Mutating a minibinder against a bacterial dehydrogenase

The target is a bacterial short-chain dehydrogenase/reductase, or SDR, and the binder is a 90-residue miniprotein.

Target sequence: MALLEGKVAVITGAGGALGRAYSLLLAKEGASIVANDYSAEAAEKTVAEVRAAGGKAIAVVGDVGSVASGEAVCKAAIDAFGGVHILVNNAGILRDKSFHNMDESLWDSVIQVHLKGAYAMTKPIFTWMRGNGGGVIVNTTSTAALFGNFGQANYGAAKGGIYTFTKTLAVEGKKYGIRSWTIAPAAVSALTGAVGMDEATQAALKPEYVAPALLYMVSSLSGDKTGKCLYVSGPKIMELKLEAGRGVKAAGLTAQQLAENESRIFRDSPELSFDDLSRID

Starting binder: GIDVDRNAPVDSFERYVDALDRRRRRNRRRRDAGDEDVEDADDELTIQIYRLREIIYIFLFAFGDGATRRRLRRIIEKSSLPRFFDLSAI

Computed backbone of the complex, before any changes:
Amino acid sequence: MALLEGKVAVITGAGGALGRAYSLLLAKEGASIVANDYSAEAAEKTVAEVRAAGGKAIAVVGDVGSVASGEAVCKAAIDAFGGVHILVNNAGILRDKSFHNMDESLWDSVIQVHLKGAYAMTKPIFTWMRGNGGGVIVNTTSTAALFGNFGQANYGAAKGGIYTFTKTLAVEGKKYGIRSWTIAPAAVSALTGAVGMDEATQAALKPEYVAPALLYMVSSLSGDKTGKCLYVSGPKIMELKLEAGRGVKAAGLTAQQLAENESRIFRDSPELSFDDLSRID
Amino acid sequence: GIDVDRNAPVDSFERYVDALDRRRRRNRRRRDAGDEDVEDADDELTIQIYRLREIIYIFLFAFGDGATRRRLRRIIEKSSLPRFFDLSAI
Repeated sequence: MALLEGKVAVITGAGGALGRAYSLLLAKEGASIVANDYSAEAAEKTVAEVRAAGGKAIAVVGDVGSVASGEAVCKAAIDAFGGVHILVNNAGILRDKSFHNMDESLWDSVIQVHLKGAYAMTKPIFTWMRGNGGGVIVNTTSTAALFGNFGQANYGAAKGGIYTFTKTLAVEGKKYGIRSWTIAPAAVSALTGAVGMDEATQAALKPEYVAPALLYMVSSLSGDKTGKCLYVSGPKIMELKLEAGRGVKAAGLTAQQLAENESRIFRDSPELSFDDLSRID
Repeated sequence: GIDVDRNAPVDSFERYVDALDRRRRRNRRRRDAGDEDVEDADDELTIQIYRLREIIYIFLFAFGDGATRRRLRRIIEKSSLPRFFDLSAI
């Protein structure tokens, strides 16, 4: 039996490299695909590829930042395939700029697509899942959200918001059989914007090496796990989570006393950084 | 498993490091000469350096081995870019 037989998956940004890889793998495992993208051409190309491989798919063109678009996608999934059991919020854009030079439009567009888009797409689908036996939601975060990255104040804010939003979805969804995850994908795509990145490097870090972790998350293989974040590359996968420091507790602490007790307040181990991710075996 | 030629991507990283290093040295000369327009160019360069760093770390996370890490560390160390990296992570 295919792992996702009878399931319906909505994938946003389905026309991009990672969304395409997700769509093809989930369809291979029996899911019907609702390929959402703001580009009709990109969405239809993914649908054609799924169908050519023997799968089922439809395209639903729309801007993820619109609640009306999220409602239309949810309705289309139900009308075409009878439900919506998997949601992958994958759509994204990059508008990197140093914070000093980050005009409001660069901020607003990134917040709209990533954070508002996750809300707008999730709201109607979560409501349907809540009344229809549950499902699985996978939202896309980033190490930039957890560690910060130069030029990504907007992206980091949106992805940090998505991380915490997903935690709340997991808490509220548990009673109704709704599981929620974040994925921080480690893949190179046309959207990375690296200086002259060549085909050999792109081939080495293909999105197809990330897609199996998504399949694990949305299938019975992951059991009842929810509210978790995975940093994902083909050969390496690890959980990312928040950890509280040791702290100090006393009634009536003054600012001077806090300064005097810094060794108790701050961790005695190094804070993990983006650099640390490259060291993990 | 994944079967990947590690040398071709590292060759590409070397070319990118060299290109960014040249731009950084040019911007430093412009700044030393009092060129007030270099600040935005330097910010954009910094963004590109950090994007290259991210891709290098993604690559090492997926495919790093001792020889690959040593080669990349040497490439970065001979440039003006080491301050943007944690070399012990490479």

The site runs from the target's loops around Asp96 and Phe150, past Met197, Ala204 and Pro235, to the helix spanning Phe274 to Arg279. The binder's long second helix lies across it, with the first helix and both chain ends also making contact.

All structures and binding outcomes here are predictions from computer models, not measurements. Each trial mutates the best design so far, which we call the template.

Trial 1 combines D43G and F63M, and loses to the starting template on predicted binding. In the binder's second helix, Asp43 hydrogen-bonds to the target's Ser98 and Asn101, whereas glycine only grazes Phe150. The binder's Asp40 also loses its bond to Asn101. Met63 rests against the target's Ala204 as phenylalanine did, so the missing polar contacts are the more obvious suspect, though the mutations are not tested separately.

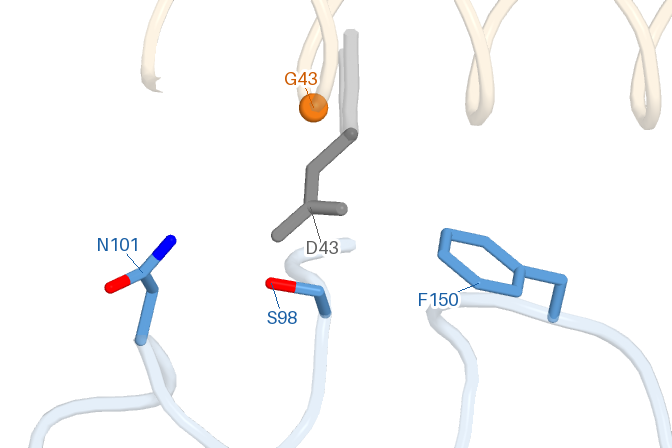
D43G with the old side chain in gray, the new residue in orange and the target's Ser98, Asn101 and Phe150 in blue. Only one of the repeated predictions is pictured each time, with dashes for its possible hydrogen bonds; the discussion ignores those that don't recur across predictions.

In trial 2, with P9V and Y50A, predicted recognition of the target improves over the template. Pro9, in the binder's first helix, only skims the target, while valine settles against its Ala200. In the second helix, alanine gives up most of Tyr50's contact with the target's Phe150. Alanine is at home in a helix and the aromatic contact appears dispensable, but either mutation could explain the gain. Both are carried forward.

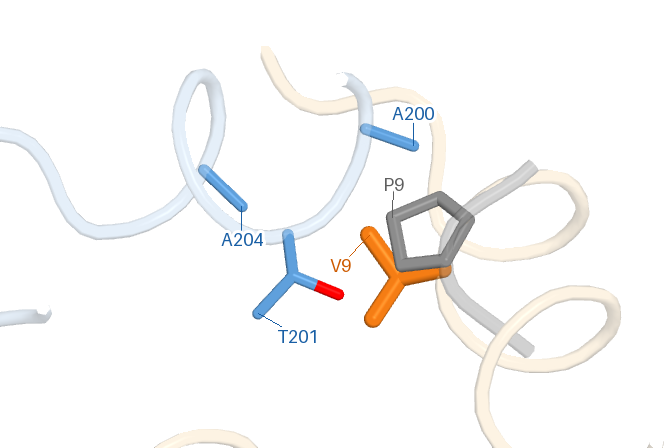
P9V beside the target's Ala200, Thr201 and Ala204.

Given E44D and S88D in trial 3, the binder is predicted to bind about as well as before. Shortening Glu44 breaks its salt bridge with the target's Lys97, and aspartate in the binder's tail loses Ser88's hydrogen bond to the target's Arg279. Neither contact seems essential, and the template stays.

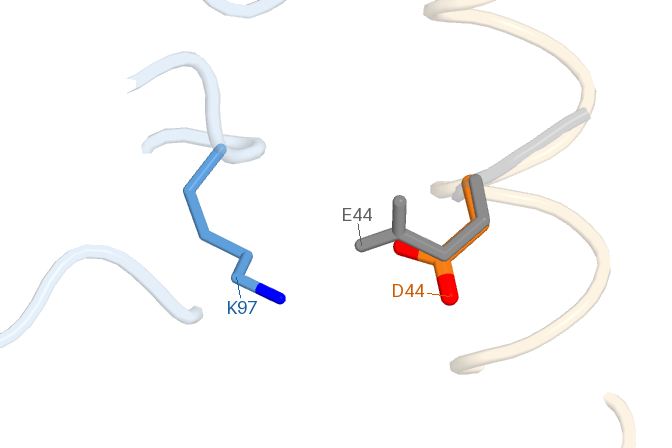
E44D beside the target's Lys97.

With D43Y and A62M in trial 4, the model expects greatly diminished binding. Tyr43 lies against the target's Ser98 and His100 but lacks aspartate's hydrogen bond. At the far end of the second helix, Ala62 touches the target's Pro235, and methionine reaches on to Leu205, Tyr209 and Ser233. Meanwhile the binder's Ile58 and Phe63 lose contacts, which suggests the longer side chain crowds its neighbors.

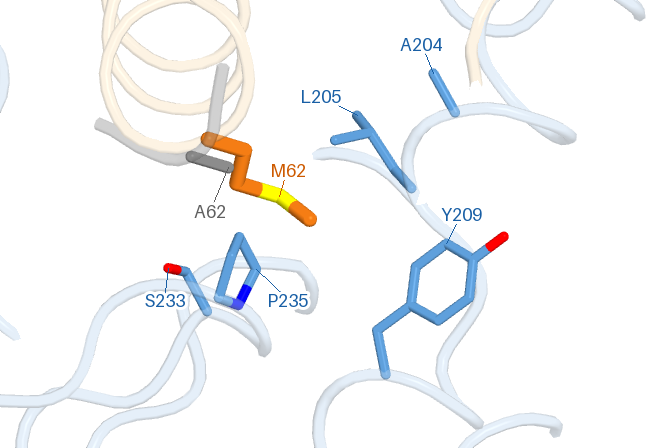
A62M among the target's Ala204, Leu205, Tyr209, Ser233 and Pro235.

Trial 5 changes the binder by F63W, with no net effect predicted. Phe63 sits against the target's Ala204, Leu205 and Pro235. Tryptophan keeps the Pro235 contact and trades the others for a hydrogen bond to the Ala204 backbone. The exchange looks even, and phenylalanine stays.

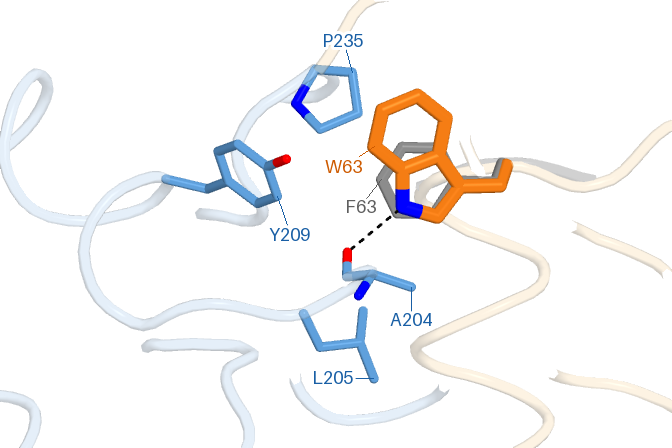
F63W near the target's Ala204, Leu205, Tyr209 and Pro235.

Trial 6 pairs Y57F with D86N, and beats the template on predicted binding. In the second helix, Phe57 still lies against the target's Phe274 and Asp275, without tyrosine's hydrogen bond to the latter. In the binder's tail, Asp86 has a salt bridge with the target's Arg279 but sits close to the equally negative Asp275. Asparagine gives up the bridge, removes the repulsion and hydrogen-bonds to Asp275 and Asp276. The binder's Arg53 also gains a salt bridge with Asp275. A better charge match is a plausible reason, though the credit cannot be divided. Both mutations join the template.

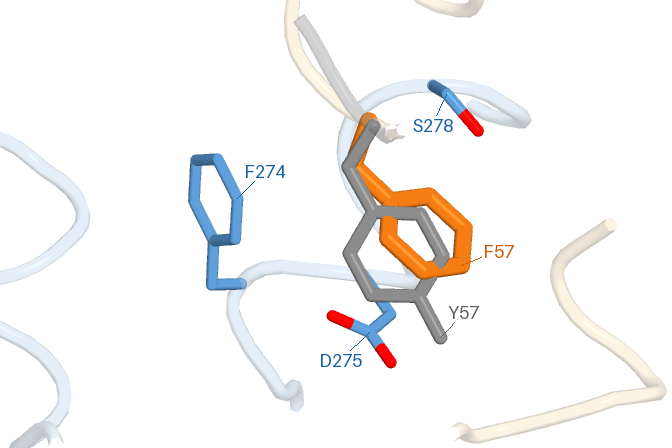
Y57F beside the target's Phe274, Asp275 and Ser278.

In the I58S variant of trial 7, modeled recognition is better than in the template. Ile58, in the second helix, presses on the target's Ala186 and Leu205, which serine hardly reaches. Yet the binder's Arg53 gains packing against the target's Asp275, and Phe61 against its Ile237. Removing a branched side chain may let the helix seat more comfortably. Ser58 is carried forward.

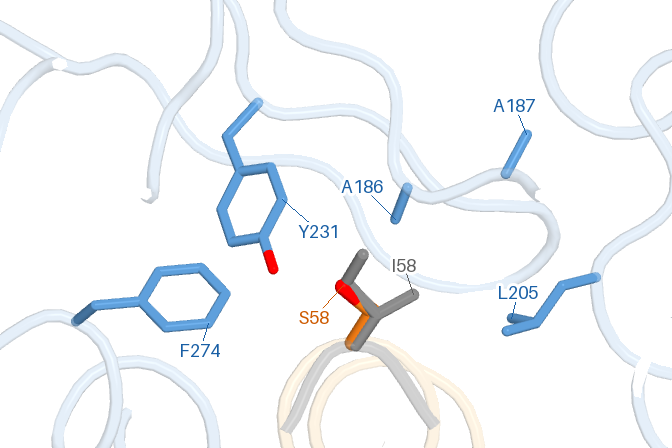
I58S among the target's Ala186, Leu205, Tyr231 and Phe274.

If the binder is given F61Y, as in trial 8, it is predicted to bind worse. Phe61, late in the second helix, nestles among the target's Tyr231, Ser233, Lys236, Ile237, Met238 and Ser278. Tyrosine keeps most of this and hydrogen-bonds to the Ile237 backbone in place of packing there. The bond may not repay the cost of fitting a hydroxyl into so enclosed a spot. Phenylalanine stays.

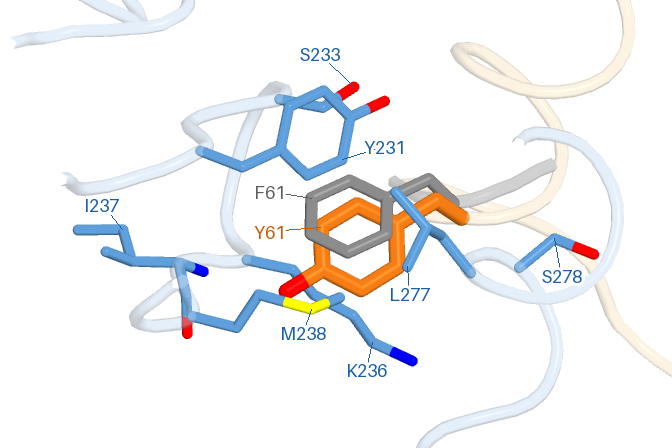
F61Y among the target's Tyr231, Ser233, Lys236, Ile237 and Met238.

Given R51L and R53Y in trial 9, the model expects much weaker binding. These second-helix arginines form salt bridges with the target, Arg51 to Asp96 and Arg53 to Asp275. Leu51 touches the target's Leu191 instead, Tyr53 finds no stable partner, and the binder's Phe57 slips off Phe274 and Asp275. The acidic residues seem to need positive partners, although this trial cannot say which arginine matters more.

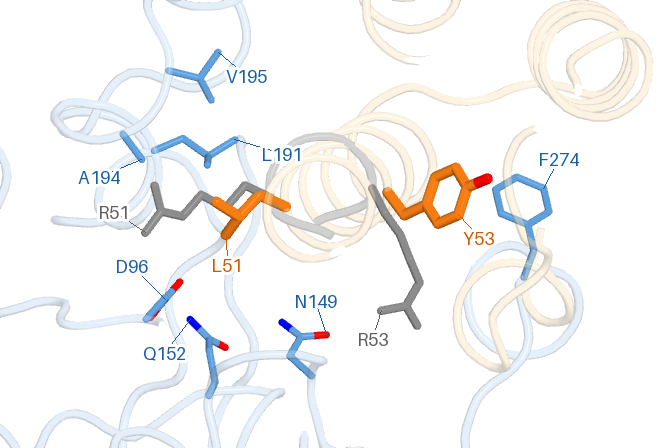
R51L and R53Y with the target's Asp96, Leu191, Val195 and Phe274.

Trial 10 introduces T46Q and S58A, and predicted binding is essentially unchanged. Gln46 leans on the target's Phe150 just as threonine did, and Ala58 brushes the same target residues as serine. This suggests that the earlier gain at position 58 reflects small size more than the hydroxyl. The template is kept.

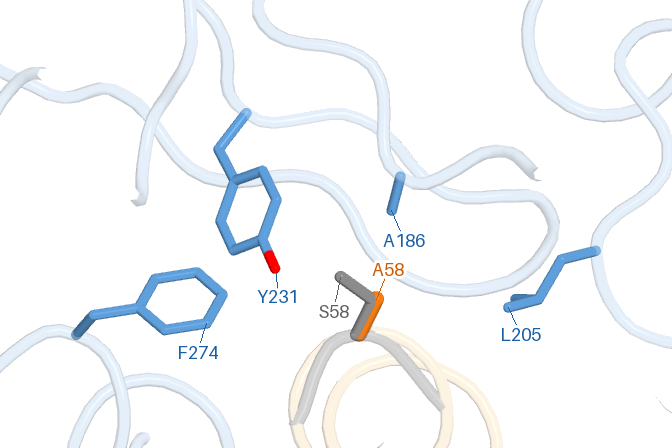
S58A among the target's Ala186, Leu205, Tyr231 and Phe274.

In trial 11, A89E is predicted to lose to the template by a wide margin. Ala89, in the binder's tail, touches the target's Asp275 and uses its backbone to hydrogen-bond to Ser278 and Arg279. Glutamate swaps the Arg279 backbone bond for a salt bridge, but brings negative charge close to Asp276. As at position 86, an acid seems a poor fit beside the target's aspartates, even with an arginine available.

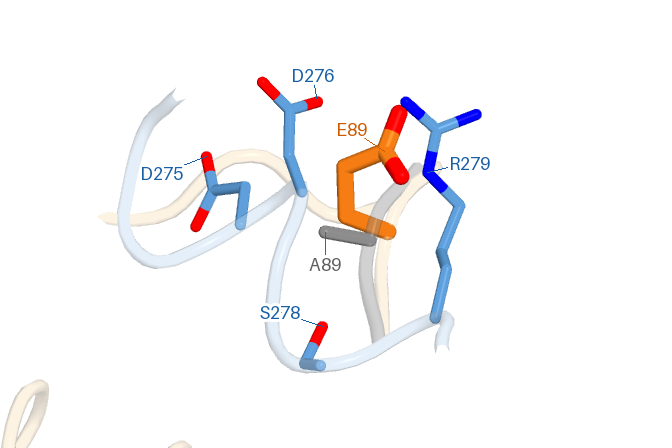
A89E beside the target's Asp275, Asp276, Ser278 and Arg279.

With I2V and A62M in trial 12, predicted recognition is far poorer than in the template. Near the binder's N-terminus, valine keeps Ile2's contact with the target's Tyr209 but loses Gly234. Met62 again extends to the target's Leu205 and Ser233, and the binder's Phe63 again comes off Pro235. Two large losses sharing A62M point toward crowding there, though it is never tried alone.

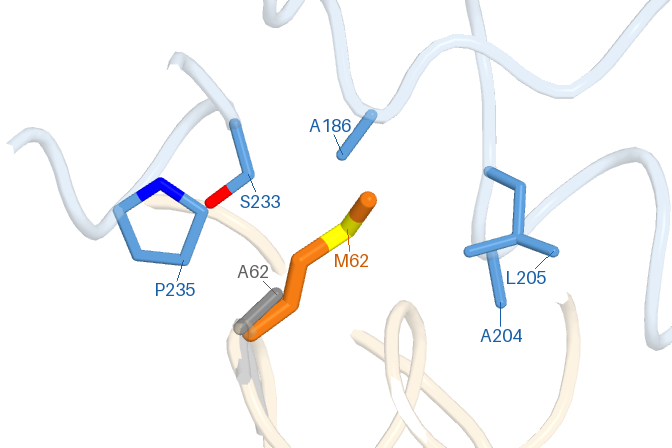
A62M among the target's Ala186, Ala204, Leu205, Ser233 and Pro235.

Given D40T and F63I in trial 13, the binder is expected to bind less well. Early in the second helix, threonine loses Asp40's hydrogen bond to the target's Asn101, although the binder's Asp43 picks one up. Ile63 keeps the target's Pro235 but loses Ala204, and the binder's Ala62 leaves Pro235. A branched side chain may cover this patch less well than a ring, but either mutation could be responsible.

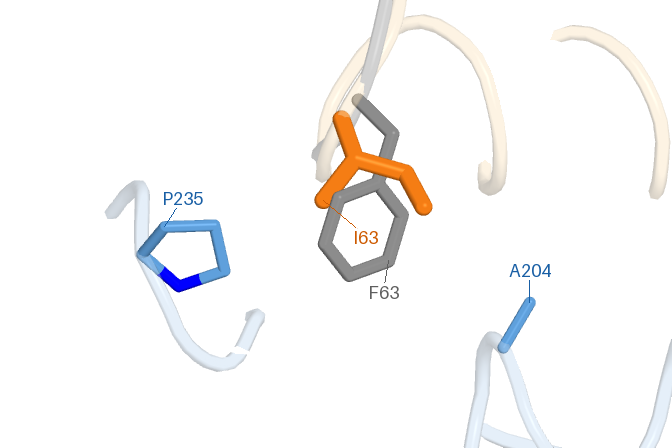
F63I beside the target's Ala204 and Pro235.

With I2M and R15N in trial 14, the model expects roughly unaltered binding. Met2 keeps isoleucine's contacts with the target's Tyr209 and Gly234 and adds Pro235. In the first helix, asparagine loses Arg15's salt bridge with the target's Asp198 and finds no replacement. The two effects may be small or may cancel, and neither mutation is kept.

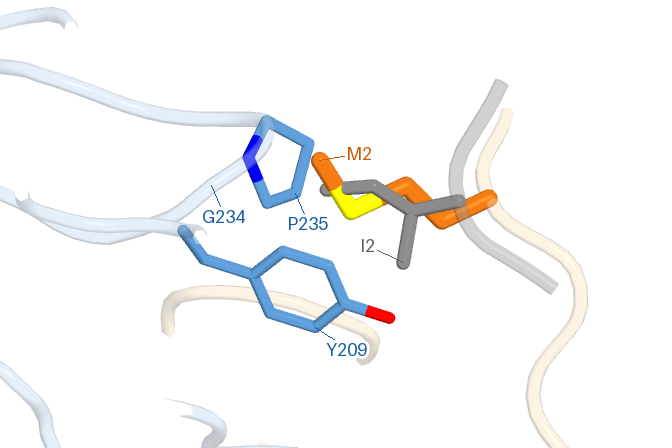
I2M beside the target's Tyr209, Gly234 and Pro235.

Trial 15 changes the binder by F59N, and a severe impairment is predicted. Phe59, in the second helix, rests on the target's Ala204, while asparagine touches Leu205 instead. Farther away, the binder's Ile2 and Val9 lose the target's Gly234 and Ala200. The local change hardly explains so large a drop, but the ring may also help hold the binder's own fold in place.

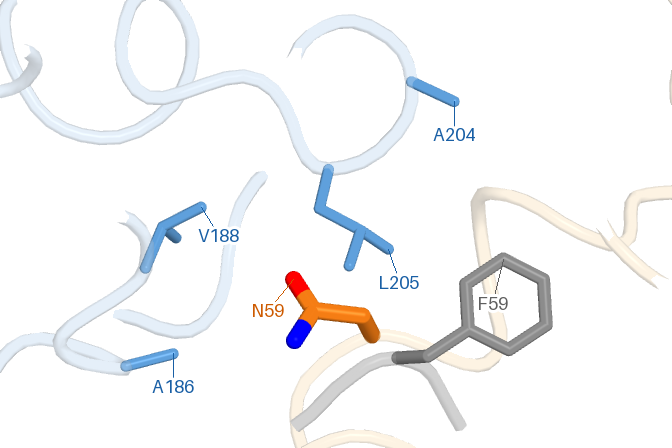
F59N near the target's Ala186, Val188, Ala204 and Leu205.

Trial 16 combines A50Q and F61V, and loses to the template on predicted binding. Gln50, like alanine, only grazes the target's Phe150. Val61 stays in phenylalanine's pocket and touches the target's Leu277, but no longer reaches Ile237 or Met238. An underfilled pocket is the likelier explanation, though A50Q may contribute.

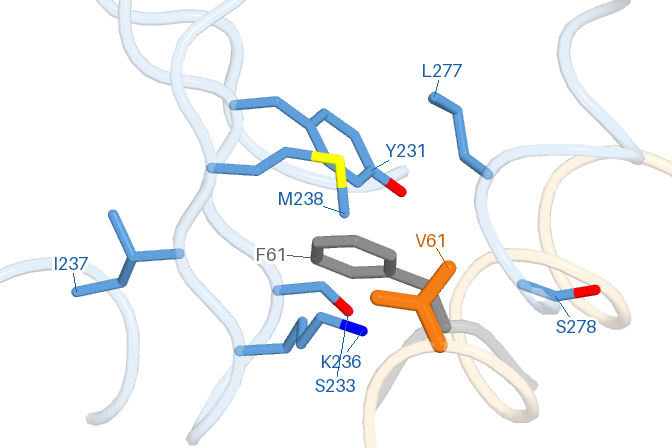
F61V among the target's Tyr231, Ser233, Ile237, Met238 and Leu277.

The best design overall is the template from trial 7, carrying P9V, Y50A, Y57F, I58S and D86N. It is predicted to bind far better than the starting binder, with a confidently modeled interface.

Final binder: GIDVDRNAVVDSFERYVDALDRRRRRNRRRRDAGDEDVEDADDELTIQIARLREIIFSFLFAFGDGATRRRLRRIIEKSSLPRFFNLSAI

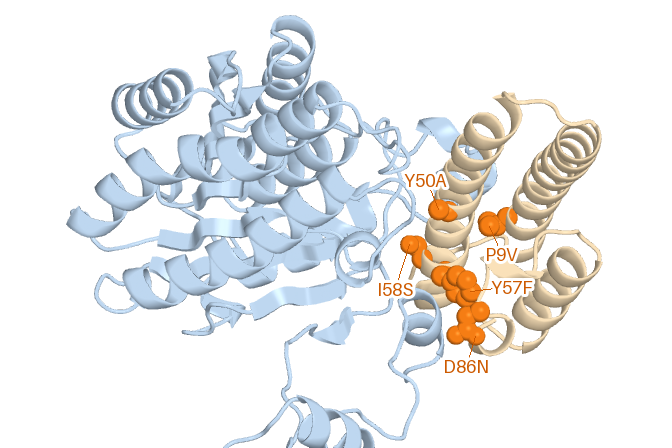
The final complex, with the target in pale blue, the binder in pale orange and side chains that differ from the start as orange spheres.

For this target, the predictions favor a binder helix that mixes aromatic rings with small residues. The clearest preferences are phenylalanine at binder position 61, in the pocket by the target's Tyr231 and Met238, phenylalanine at 59, against Ala204, and a small side chain at 58. Evidence from paired mutations also supports alanine at 62, valine at 9 and phenylalanine at 57, while position 63 accepts phenylalanine or tryptophan.

Around that core, the models favor arginines at binder positions 51 and 53, facing the target's Asp96 and Asp275, and aspartates at 40 and 43 that hydrogen-bond to its Asn101 and Ser98. The salt bridges from binder positions 15 and 44 look more negotiable. In the tail, the models favor uncharged residues at 86 and 89. The changes to avoid, on these predictions, are bulk at 58 or 62, a polar group at 59 or 61, and negative charge close to the target's Asp275 and Asp276.